# Editing a minibinder against Ribonuclease H

Ribonuclease H target sequence: MKKKIKIFIDGACLGNPGPGGYGVIICGKKLYKEISNGYYLTTNNRMEIMAAIIALESLHDMYNIIINTDSKYLKNGITKWIKVWKNNKWKTNNNKSVKNIDLWIKLEYLSKKHFINWNWIKGHTNNIKHDRCDFLAKISAKNPNAIDKIYQKIKNF

Starting binder sequence: DKTDELAYKLVLKAKDAVNVFLQKIIGYEFDEKNRAVVPIRLKAATEANTLAGYKFIKDYIKKYKDEFVSSKITFEDKYDVSARILVKPVKN

All structures and effects on binding are computational judgments from a model of the interface, not measurements.

## 1. Leu22 to Ala

Changing Leu22 to Ala, in a binder loop, is predicted to boost binding greatly. Leucine only grazes target Asn145, whereas alanine settles against it. A smaller side chain making better contact suggests that leucine's bulk holds the loop away from the surface. This design becomes the parent sequence, on which further edits are made and against which they are compared.

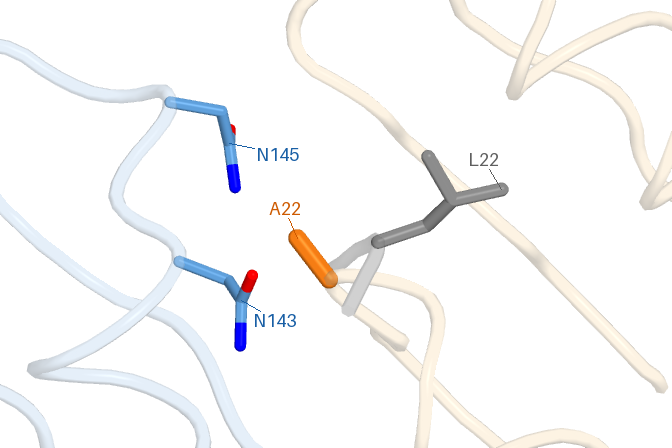
Leu22 to Ala near target Asn143 and Asn145, with the old side chain gray, the new one orange and target residues blue. These views use one predicted model apiece and draw its polar contacts as dashes; the discussion ignores those that don't recur across predictions.

## 2. Phe21 to Pro

With Phe21 to Pro, in the same loop, predicted binding is greatly improved. Phenylalanine has no lasting contact with the target, while proline rests against target Asn143. Elsewhere, binder Gln23 gains a hydrogen bond to target Tyr22 and a backbone hydrogen bond to target Asn37, and binder Ala45 gains a backbone hydrogen bond to target Asn145.

The binder's first helix gives something up: Asp4 loosens from target Lys30, and Lys15 and Asp16 lose their salt bridges to target Glu34 and Arg132, respectively. Removing the bulky ring may let the binder reseat in a way that outweighs these losses. The edit is carried forward.

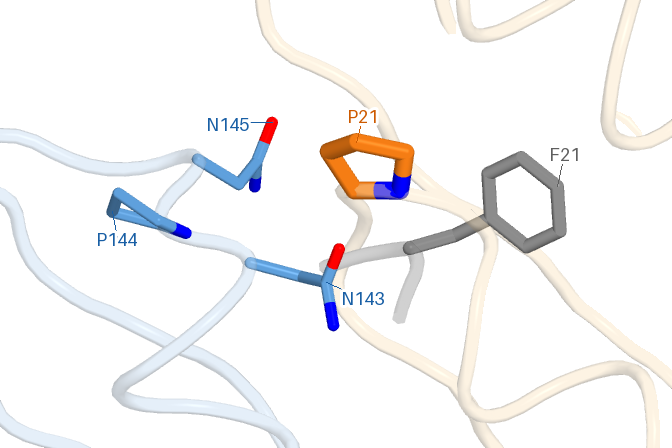
Phe21 to Pro beside target Asn143, Pro144 and Asn145, with the old binder laid onto the new pose.

## 3. Tyr8 to His

Tyr8 to His, in the binder's first helix, leaves predicted binding about the same. Either ring lies against target Tyr32, so the smaller, more polar histidine seems able to cover this aromatic patch adequately. The parent sequence keeps Tyr8.

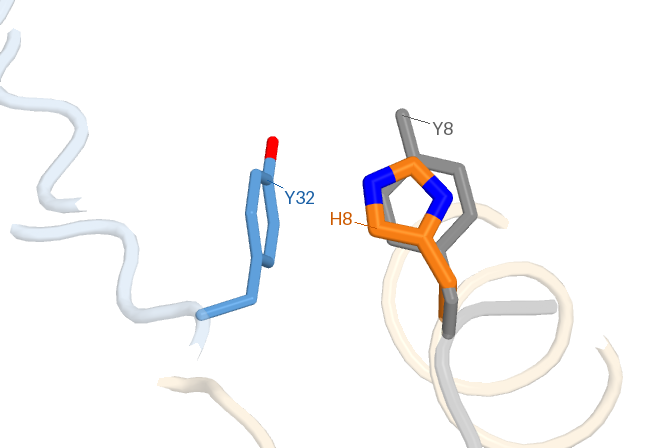
Tyr8 to His next to target Tyr32.

## 4. Lys43 to Leu

Predicted binding is essentially unchanged by Lys43 to Leu, in the binder's second strand. Both residues merely brush target Asn145. Trading a positive charge for a hydrocarbon probably matters little at the fringe of the interface, and the edit is dropped.

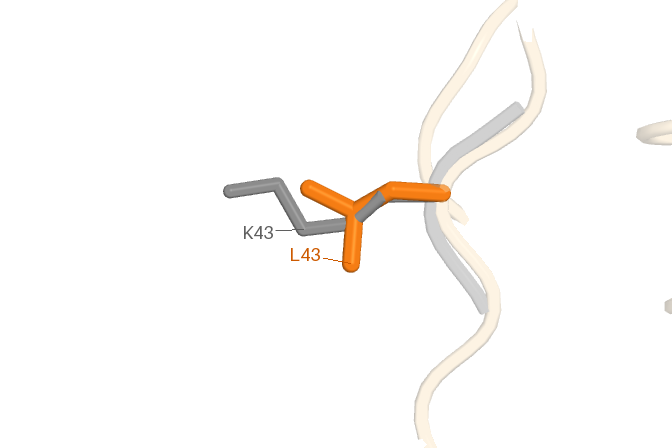
Lys43 to Leu, with no target residue close enough to be drawn.

## 5. Pro21 to Lys

The loop edit Pro21 to Lys makes no clear difference to predicted binding. Flexible lysine meets target Asn143, as rigid proline does. This suggests that the earlier gain owes more to replacing phenylalanine than to proline's restraint of the backbone. Pro21 stays.

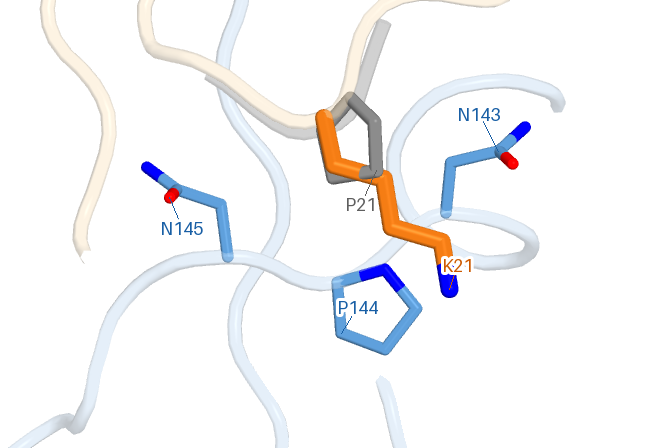
Pro21 to Lys near target Asn143, Pro144 and Asn145.

## 6. Ile25 to Thr

Ile25 to Thr, in the binder's first strand, is predicted neither to boost nor to diminish binding appreciably. Isoleucine spans target Lys33 and Ile35. The shorter, more polar threonine retains only the Lys33 contact, and binder Gln23 loses its hydrogen bond to target Tyr22. These losses appear tolerable, perhaps because threonine shares the beta-branched shape that suits a strand. The edit is not kept.

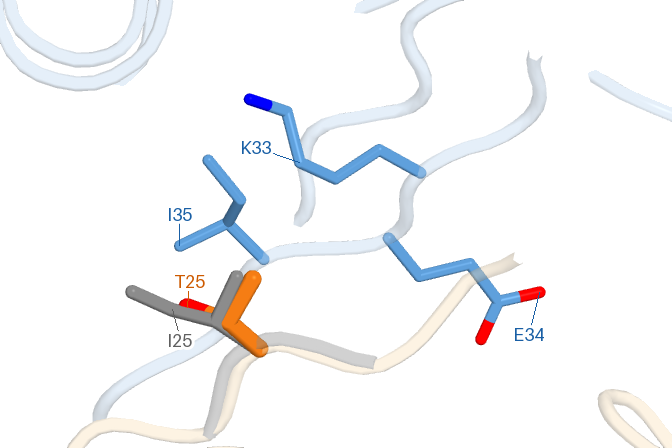
Ile25 to Thr opposite target Lys33, Glu34 and Ile35.

## 7. Tyr8 to Leu and Ile25 to Thr

Combining Tyr8 to Leu with Ile25 to Thr leaves predicted binding roughly level. Leucine takes over the contact with target Tyr32, implying that binder position 8 need not be aromatic. Threonine again touches target Lys33 but not Ile35, and the bond from binder Gln23 to target Tyr22 again disappears. Neither edit is retained.

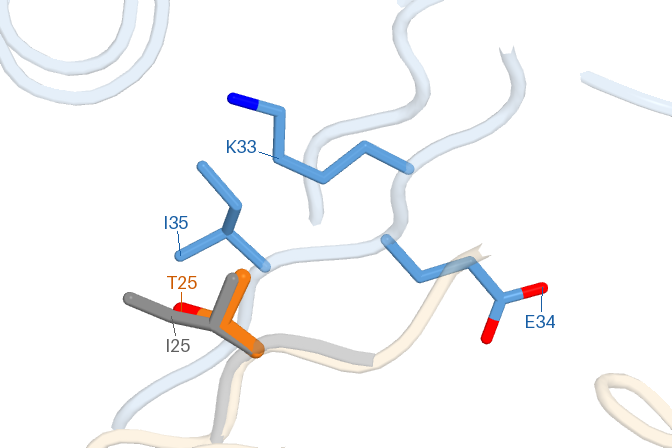
The Ile25 to Thr edit of this pair, with target Lys33, Glu34 and Ile35.

## 8. Asn34 to Asp

After Asn34 to Asp, in the binder's second strand, predicted binding is much as before. A hydrogen bond to target Lys30 becomes a salt bridge. Opposite charges attract, but pairing them also costs favorable interactions with water, which may cancel the benefit here. The parent sequence keeps Asn34.

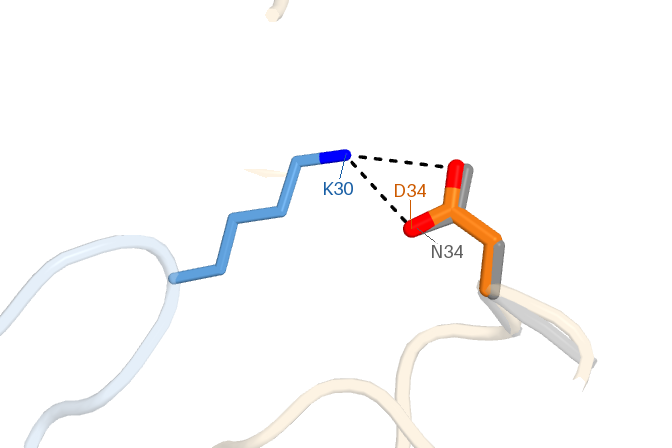
Binder Asn34 to Asp beside target Lys30.

## 9. Phe30 to Tyr

Changing Phe30 to Tyr, in the binder's first strand, has little effect on predicted binding. The ring still leans on target Lys30, although the hydrogen bond between their backbones is lost. The added hydroxyl gains no target partner, so the ring shared by both residues may be what counts. Phe30 remains.

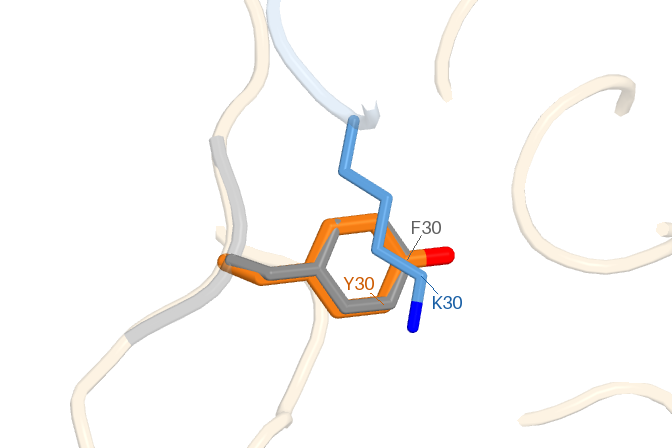
Binder Phe30 to Tyr alongside target Lys30.

## 10. Pro21 to Lys and Ile25 to Thr

Predicted binding holds about steady when Pro21 to Lys and Ile25 to Thr are made together. The contacts repeat those of the separate edits: lysine meets target Asn143, threonine keeps target Lys33 but loses Ile35, and binder Gln23 no longer bonds to target Tyr22. There is no sign that the edits influence each other, and both are set aside.

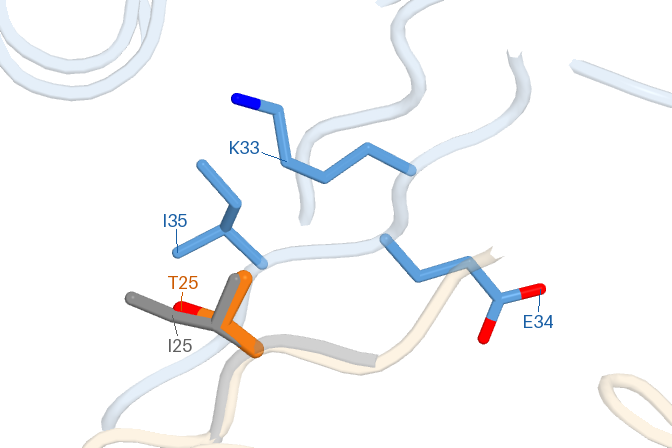
Ile25 to Thr in this combination, facing target Lys33, Glu34 and Ile35.

## 11. Gln23 to Trp and Lys24 to Thr

The neighboring first-strand edits Gln23 to Trp and Lys24 to Thr leave predicted binding largely unchanged. Tryptophan, whose ring nitrogen can donate a hydrogen bond, preserves the bond to target Tyr22. It also keeps the backbone bond and packing with target Asn37 and reaches target Ile35. Threonine maintains the backbone pairing with target Ser36, and binder Val18 gains contact with target Leu136.

The contacts do not explain why the extra packing brings no benefit. The parent sequence stays as it is.

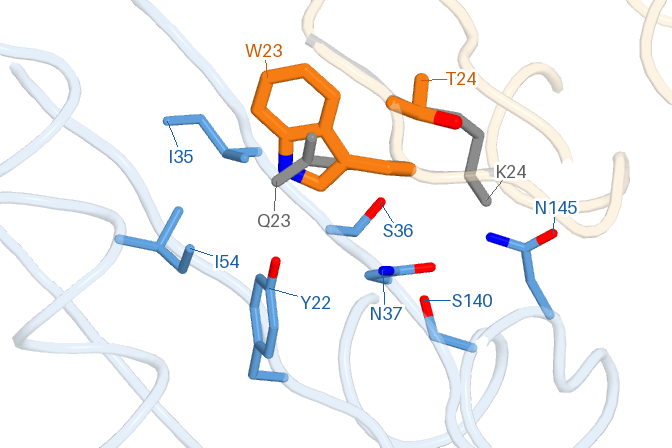
Gln23 to Trp and Lys24 to Thr among target residues including Tyr22, Ile35, Ser36 and Asn37.

## 12. Ile25 to Val

A design carrying Ile25 to Val is predicted to bind about as well as the parent sequence. Valine is a carbon shorter but still reaches target Lys33 and Ile35. Isoleucine, threonine and valine all fare alike, consistent with a beta-branched residue being sufficient here, though no other shape is tested. Ile25 is retained.

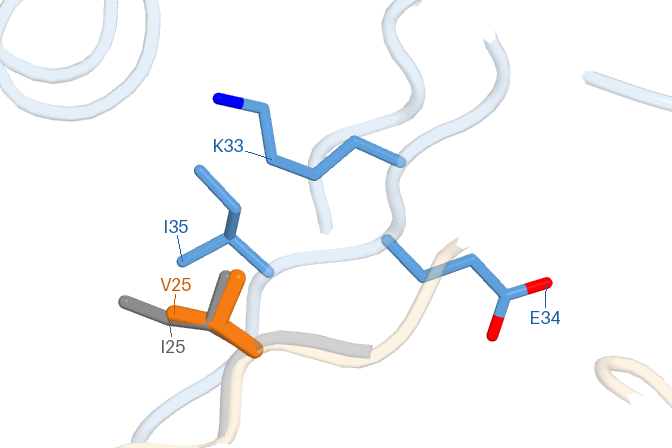
Ile25 to Val across from target Lys33, Glu34 and Ile35.

## 13. Asp4 to Pro

Asp4 to Pro, early in the binder's first helix, produces no evident shift in predicted binding. Aspartate's glancing contact with target Lys30 vanishes, as does the backbone bond between binder Phe30 and that lysine. Proline often disrupts helices but is better tolerated near their beginnings, which may apply here. The edit is not adopted.

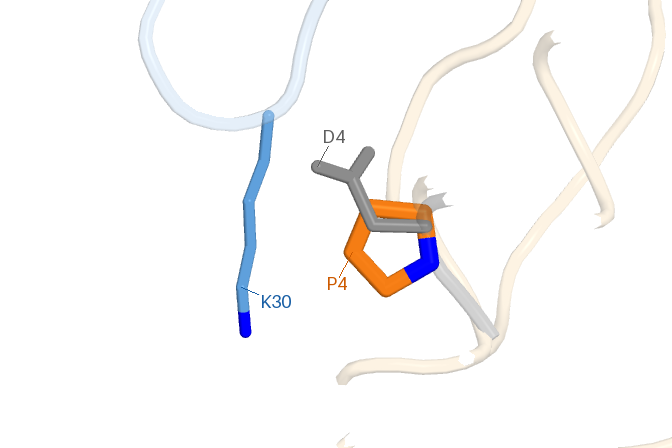
Asp4 to Pro, shown with target Lys30.

## 14. Asp4 to Glu and Lys15 to Ser

Together, Asp4 to Glu and Lys15 to Ser, both in the binder's first helix, are predicted to boost binding. The longer glutamate lies against target Lys30, which aspartate hardly reaches. Lys15 has no stable target partner in the parent sequence, whereas serine hydrogen-bonds to target Glu34 and Arg132. Binder Asp16 also recovers its salt bridge with Arg132.

A small hydroxyl that can both donate and accept hydrogen bonds plausibly suits this mixed-charge patch better than a long, positive side chain near an arginine. Neither edit is tested alone, however, so the credit cannot be divided. Both enter the parent sequence.

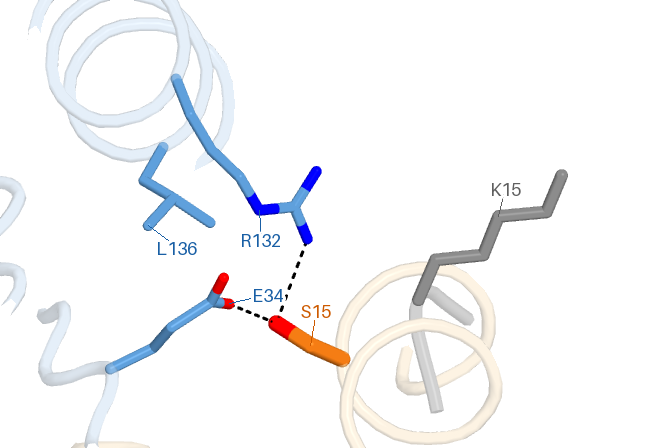
Lys15 to Ser near target Glu34, Arg132 and Leu136.

## 15. Pro21 to Asn and Phe30 to Tyr

With Pro21 to Asn and Phe30 to Tyr, predicted binding is effectively unchanged. Proline now touches target Asn143 and Asn145; asparagine keeps the former contact and hydrogen-bonds to the backbone of target Pro144. Tyrosine again rests on target Lys30 without the backbone bond, and binder Asp1 loses its salt bridge to that lysine. These changes may offset each other, or each may be minor. Neither edit is kept.

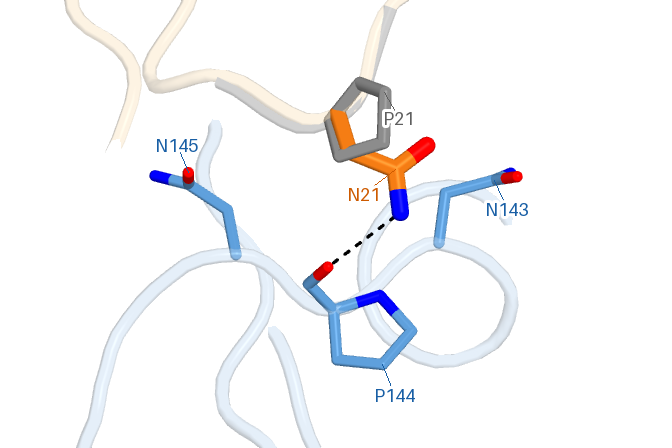
Pro21 to Asn beside target Asn143, Pro144 and Asn145.

## What this target wants from a binder

The best overall is design 14, whose predicted binding is greatly improved over the start and whose interface is modelled with confidence. It carries Asp4 to Glu, Lys15 to Ser, Phe21 to Pro and Leu22 to Ala.

Final binder sequence: DKTEELAYKLVLKASDAVNVPAQKIIGYEFDEKNRAVVPIRLKAATEANTLAGYKFIKDYIKKYKDEFVSSKITFEDKYDVSARILVKPVKN

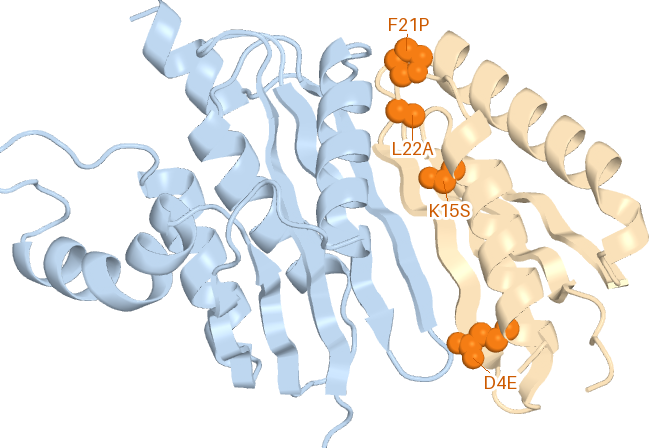
The whole final complex, with the target pale blue, the binder pale orange and side chains that differ from the start as orange spheres.

The predictions favor a binder strand that pairs with the target's own, joining the backbones of binder positions 24, 26, 28 and 30 to target Ser36, Glu34, Tyr32 and Lys30. Rings at binder positions 28 and 30 cover the target's Lys30 to Tyr32 stretch, a beta-branched residue serves at 25, and either glutamine or tryptophan fits at 23.

In the binder's helix, positions 8 and 11 supply packing against target Tyr32, with no apparent need for an aromatic ring. The favored combination has glutamate at 4 by target Lys30, a small hydroxyl at 15 by target Glu34 and Arg132, and an acid at 16 to pair with that arginine.

The largest predicted gains come from the binder loop facing target Asn143 to Asn145. Position 22 favors a small side chain, while 21 accepts proline, lysine or asparagine. The predictions argue against leucine at 22, phenylalanine at 21 and, less certainly, lysine at 15. They also caution against assuming that an added salt bridge or a larger contact surface will improve a design.